The binder covered a patch of helices and loops on a heme-degrading domain-containing protein from Bacillota, a surface where charged side chains sat among hydrophobic ones and histidines. The structures and binding effects described here were all calculated, and it would take experiments to confirm them.

Target sequence: MTAKELMKQCEAEEKELKFREFSSETALAVGMALIEEAKNRNNKICIDIAIAGRRLFHYSSDGNAVSNDIMIERKKKTAMHTGHSSLWAHYMLEDCGMNIKEKWALEPSEYAQVGGAFPIRLENCQTAIGTITCSGFNHEQDHSIIIDVCRKLKKENVL

Starting design, an 83-residue minibinder: GKIVTVKLDESKDKDIIVKADDNVLVDAPYDNGEMLYFKEDGSTVDIYMSGDKLTVSVNIKDEKTKEVEVKFGDKTEKAKVKH

In silico complex, binder last:
């Protein structure tokens, strides 16, 4: 698939996976499901779920490093800046042949251009109100675990 | 600063060396996931796998730097810095 096609796939995921509401109970359910799914995939995970800068959930597997927390913050800043997943930002930059500094005047030390942050959008609000962010896999898998868990929870009527 | 990106095919040997001209910025084994290094001059090195390629992005602060070289095991790639 081309970068443009992958970027459009990220946009479709964002339209599909909006939330009717997002409370601390929602964050707990998503966070616990992410922990369990990471175990099923035999991998460590670092997770952050935040609304309007308020941390609702944070978890880090044994063996994770401070660098995972730094990656979390950089990924979520990109997602909040663009209003899209950080994987969307990655493919958008690849499609236009620019880096994050050239396109958005953003410093790479503060903003990541890799997947793993997903915007929380309410069905009746166009602005992302927060993020679900993962680190610990490769960046494409950090993104897909969020998508897979959110799809599963919607199918099970938990979300 | 200027961002230089180098991509390399996966290597059996996981050792990574990143150089800006003669200055070694990173000399470490690939640690599964995403690696980030901050340098005293404000330069940064991001290292991650994307698909089946290692991607190394260097935010160069030193305006005298002309070339970034990345070794990933037995693989070597270079990129010119355009200031």
């Amino acid at each position: 698939m081309t970068a443009k096609e992958l970027m459009k796939q990220c946009e479709a995921e964002e339209k599909e996976l909006k939330f009717r509401e997002f409370s601390s109970e929602t964050a707990l359910a998503v966070g616990m499901a992410l922990i369990e799914e990471a175990k099923n995939r035999n991998n460590k995970i670092c997770i952050d779920i935040a609304i309007a800068g308020r941390r609702l959930f944070h978890y880090s597997s044994d063996g994770n490093a401070v660098s995972n927390d730094i990656m979390i913050e950089r990924k979520k800043k990109t997602a909040m800046h663009t209003g899209h997943s950080s994987l969307w930002a990655h493919y958008m930059l690849e499609d236009c042949g620019m880096n994050i500094k050239e396109k958005w005047a953003l410093e790479p030390s503060e903003y990541a251009q890799v997947g793993g942050a997903f915007p929380i959008r309410l069905e009746n609000c166009q602005t992302a109100i927060g993020t679900i962010t993962c680190s610990g896999f490769n960046h494409e898998q950090d993104h897909s675990i969020i998508i897979d868990v959110c799809r599963k929870l919607k199918k099970e009527n938990v979300l | 600063g200027k961002i230089v990106t180098v991509k390399l095919d996966e290597s059996k040997d996981k050792d990574i060396i990143v150089k800006a001209d003669d200055n070694v910025l990173v000399d470490a084994p690939y640690d599964n996931g995403e690696m980030l290094y901050f340098k005293e001059d404000g330069s940064t090195v991001d290292i991650y796998m994307s698909g089946d390629k290692l991607t190394v992005s260097v935010n160069i602060k030193d305006e005298k730097t002309k070339e970034v070289e990345v070794k990933f095991g037995d693989k070597t790639e270079k990129a010119k810095v355009k200031h």

## Step 1: E34R/Y48V/S50K

E34R/Y48V/S50K was predicted to be severely damaging, and the starting design remained the working design. Binder Glu34 had formed a salt bridge with target Lys75, Tyr48 had rested against target Val114 and His139, and Ser50 had hydrogen-bonded to that same histidine. The variant could not be placed reliably on the target, and no single mutation could be blamed.

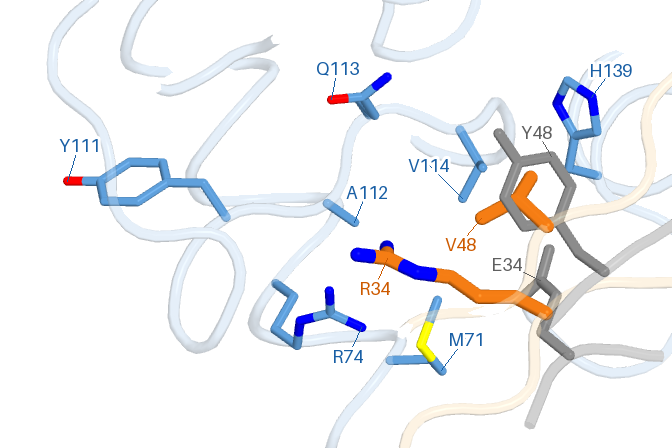
E34R and Y48V overlaid on the earlier pose near target Met71, Val114 and His139, with old side chains gray, new ones orange and target residues blue. Dashes in these pictures mark polar contacts in a single prediction; some don't hold up in repeat predictions, and the text doesn't count them.

## Step 2: K61M

K61M left the modelled interface about as good as before and was not kept. Binder Lys61 had paired with target Glu107 while lying near the like charge of target Lys101. Methionine made no lasting contact, so losing an attraction and a repulsion together may have evened out.

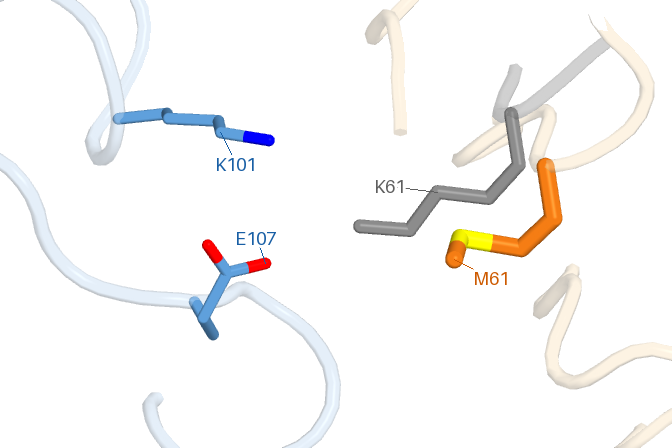
K61M with target Lys101 and Glu107.

## Step 3: I3V/T76V

With I3V/T76V the modelled interface improved, and this became the working design. On the binder's first strand, Val3 kept isoleucine's contacts with target Asn99 and Pro108 and added Lys101. Binder Ser50 also gained a hydrogen bond to target His90. Position 76 made no persistent target contact either way, but an indirect contribution could not be excluded.

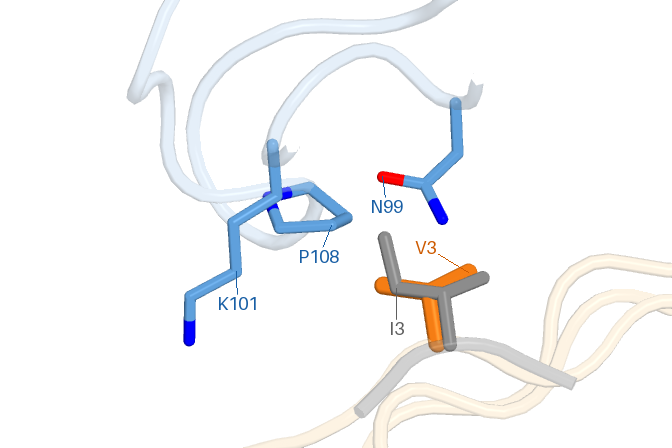
I3V with target Asn99, Lys101 and Pro108.

## Step 4: N32K/E34R/L36M

N32K/E34R/L36M was far inferior by the score and was dropped. Binder Asn32 had no regular partner, whereas Leu36 had lain against target Ile70, Met71 and Arg74. The variant had no dependable binding position. It shared the charge reversal at binder position 34 with step 1, which made that mutation a suspect.

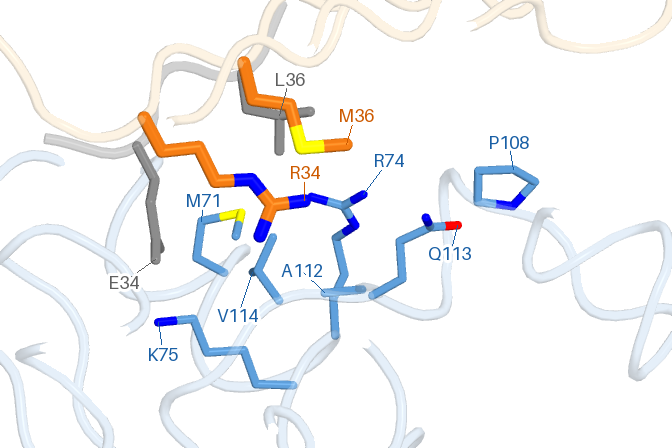
E34R and L36M overlaid on the earlier pose near target Met71, Arg74 and Lys75.

## Step 5: Y48I

The modelled interface deteriorated sharply with Y48I, which was discarded. On the binder's fifth strand, Tyr48 had spanned target His90, Val114 and His139. Isoleucine gave no trustworthy arrangement of the complex, suggesting that a shorter, branched hydrophobic group could not replace a broad ring.

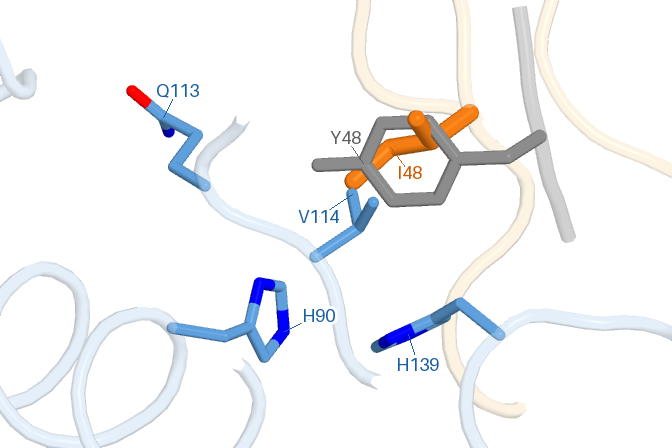
Y48I with target His90, Val114 and His139.

## Step 6: E34M

E34M was predicted to be highly damaging and was set aside. From its binder loop, Glu34 had touched target Met71, paired with Lys75 and hydrogen-bonded to the His139 backbone. Methionine removed the like-charge encounter with target Asp142, yet the binder's placement became uncertain. The carboxylate's polar bonds were probably worth more than that repulsion cost.

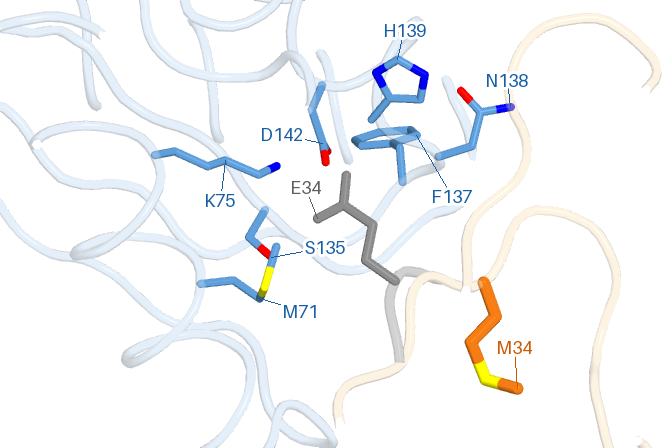
E34M overlaid on the earlier pose near target Met71, Lys75, His139 and Asp142.

## Step 7: Y48H

Y48H proved much inferior by the score, so the tyrosine stayed. No reliable complex emerged. Histidine is aromatic but smaller and more polar, and it probably could not cover target Val114 and the two histidines as binder Tyr48 had.

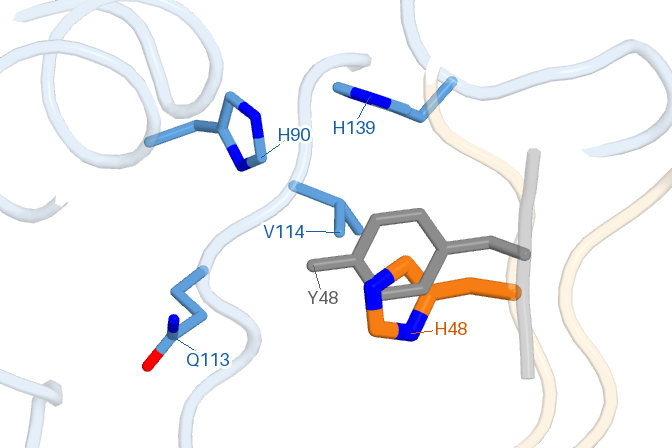
Y48H with target His90, Val114 and His139.

## Step 8: E34R

E34R alone made the modelled interface deteriorate drastically and was rejected. There was no credible binding position, plausibly because a positive charge replaced the partner of target Lys75, close to target Arg74. This mutation could have sufficed for the outcomes of steps 1 and 4, though its companions there were not thereby cleared.

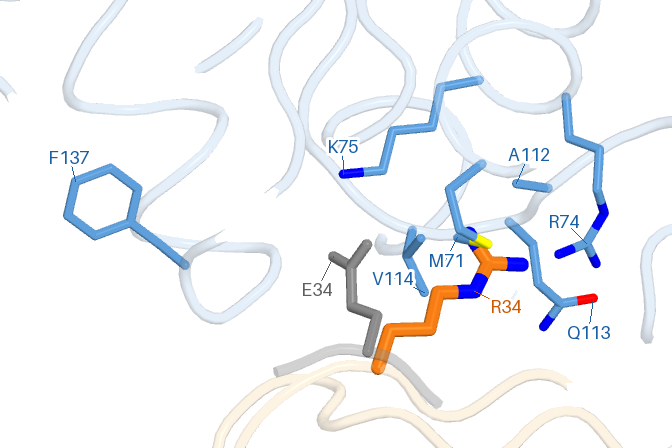
E34R overlaid on the earlier pose near target Met71, Arg74 and Lys75.

## Step 9: V3T/E34R/K61R

V3T/E34R/K61R was predicted to be very damaging and was not adopted. Threonine added polarity where binder Val3 met target Asn99, Lys101 and Pro108, while binder Arg61 preserved the charge that had faced target Glu107. The complex was again poorly defined, and with E34R present, little could be learned about the other two.

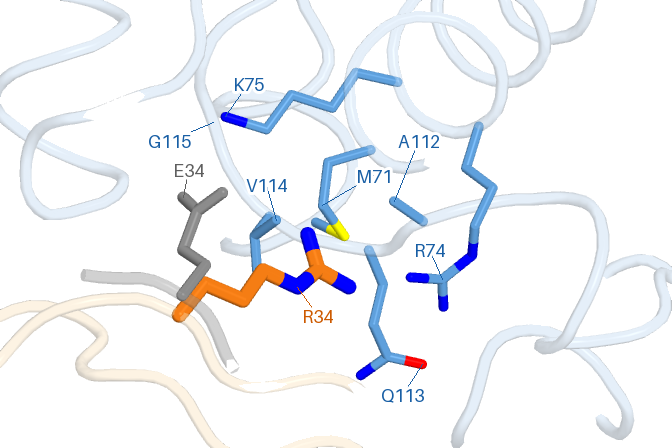
E34R overlaid on the earlier pose near target Arg74, Lys75 and Val114.

## Step 10: G1S

G1S was predicted to be advantageous and joined the working design. Binder Gly1 had hydrogen-bonded to target Lys101 through its backbone, and serine offered a side-chain hydroxyl for that lysine.

The whole binder also shifted. Its Val3 lost target Pro108, and its Glu34 left target Met71 and Lys75 for a salt bridge with Lys44, a hydrogen bond to Asn68 and contact with Gly136. The gain may have come from the serine's bond, the new seating or both.

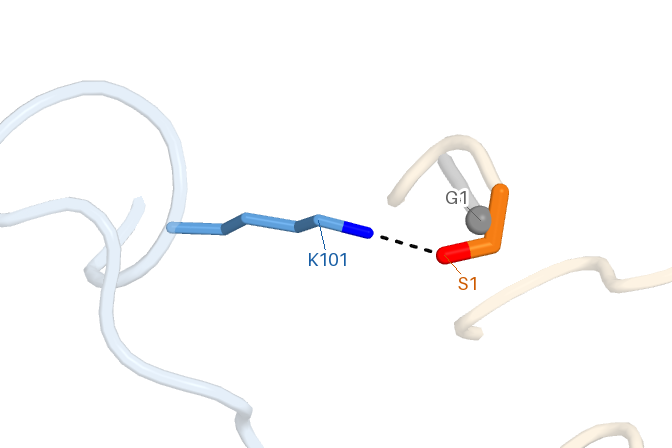
G1S with target Lys101.

## Step 11: V3S/M49H/S50N

Under V3S/M49H/S50N the modelled interface deteriorated badly, and the working design stood. Binder Val3 had leaned on target Asn99 and Lys101, Met49 had grazed target Asn138 and His139, and Ser50 had hydrogen-bonded to target His90 and His139. Lost packing or a poorer fit between the histidines might explain why no dependable complex formed, but the effects could not be separated.

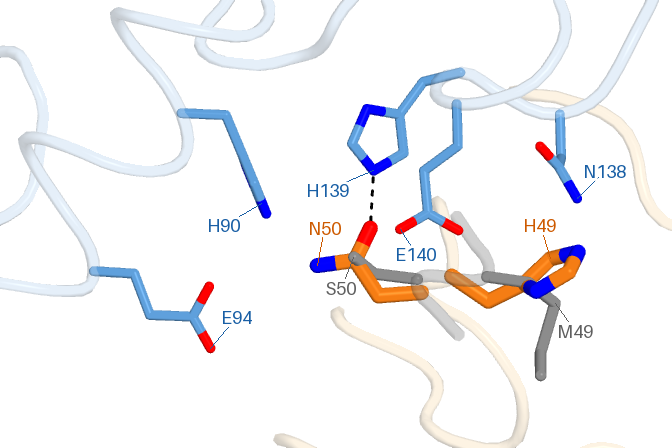
S50N and M49H with target His90, Asn138 and His139.

## Step 12: Y48W

Y48W was predicted to be tolerated, with no real gain, and was not carried forward. Tryptophan retained target His90, Val114 and His139 and also reached Gln113, while binder Glu34 moved from target Lys44 back to Lys75. Taken with the isoleucine and histidine results, this suggested that a large aromatic surface mattered more than tyrosine's hydroxyl.

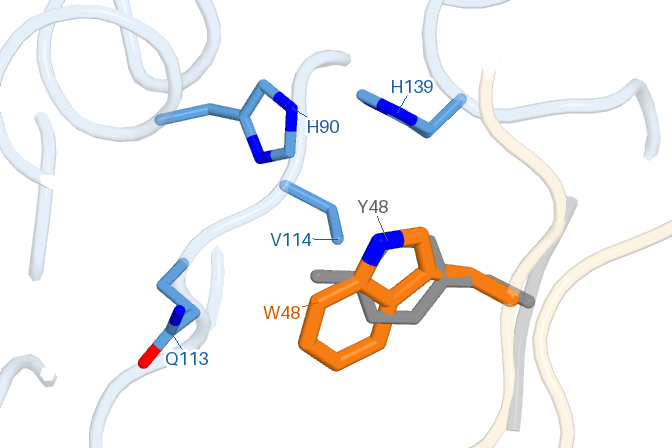
Y48W with target His90, Gln113, Val114 and His139.

## Step 13: M49V

M49V came out far inferior by the score and was abandoned. Binder Met49 had only brushed target Asn138 and His139, and valine still brushed the latter. Binder Glu34 returned to target Lys75, but it had done so harmlessly in step 12. The contacts did not explain the loss; disturbed packing within the binder was one possibility.

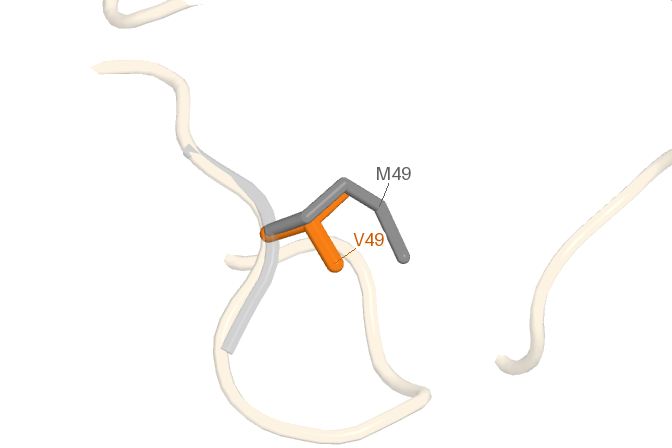
M49V, with no target residue near enough to be drawn.

## Step 14: D9P/Y37F/S57Q

D9P/Y37F/S57Q was superior by the score and became the working design. Binder Tyr37 had touched only target Arg74, whereas phenylalanine also met Ile70 and Ser109, perhaps settling more easily without a hydroxyl. In the binder, Gln57 just reached target Asn99 and Gln113, Thr44 regained contact with target Ser109, and position 9 still had no lasting target partner. The credit belonged to the three mutations jointly.

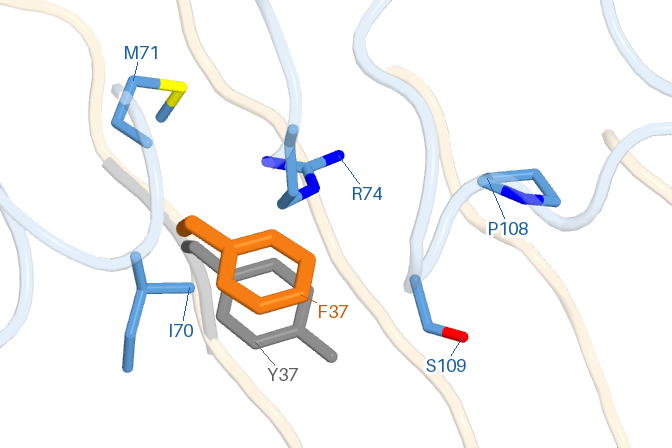
Y37F with target Ile70, Arg74 and Ser109.

## Step 15: M35N/T44N

M35N/T44N made no appreciable difference to the modelled interface and was not retained. Binder Asn35 kept methionine's contacts with target Met71 and His139 but lost Val114, and binder Asn44 touched target Ser109 as threonine had. Binder Ser50 lost its bond to target His90, so neither lost contact seemed essential here.

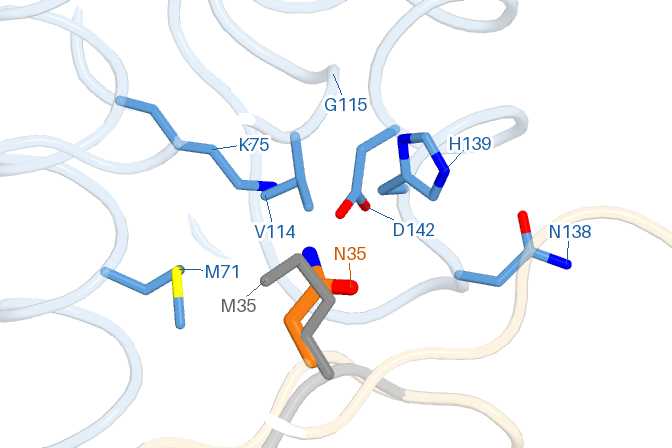
M35N with target Met71, Val114 and His139.

## What the predictions favored

The best design came from step 14 and carried G1S/I3V/D9P/Y37F/S57Q/T76V. It was far superior to the start by the score, with a confidently predicted interface.

Final design: SKVVTVKLPESKDKDIIVKADDNVLVDAPYDNGEMLFFKEDGSTVDIYMSGDKLTVQVNIKDEKTKEVEVKFGDKVEKAKVKH

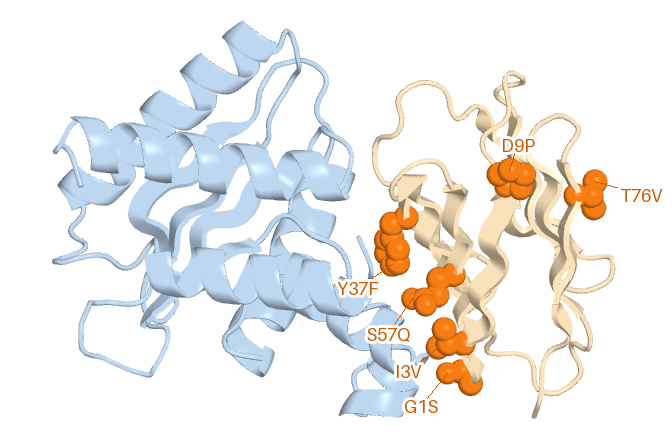
The final complex, with the target pale blue, the binder pale orange and side chains changed from the start as orange spheres.

The predictions most clearly favored glutamate at binder position 34, within reach of target Lys44 or Lys75, and a large aromatic at 48, against target His90, Val114 and His139. Serine at 1 was favored beside target Lys101. Valine at 3, near target Asn99, and phenylalanine at 37, against target Ile70 and Arg74, were supported only in combinations.

Binder Ser50 bonded to both target histidines but was never varied alone. The salt bridges from binder Lys7 to target Glu94 and from binder Asp46 to target Arg74 persisted untested. Binder positions 35, 44 and 61 appeared more forgiving.

The predictions argued against arginine or methionine at binder position 34, isoleucine or histidine at 48, and valine in place of Met49, however little that methionine touched the target.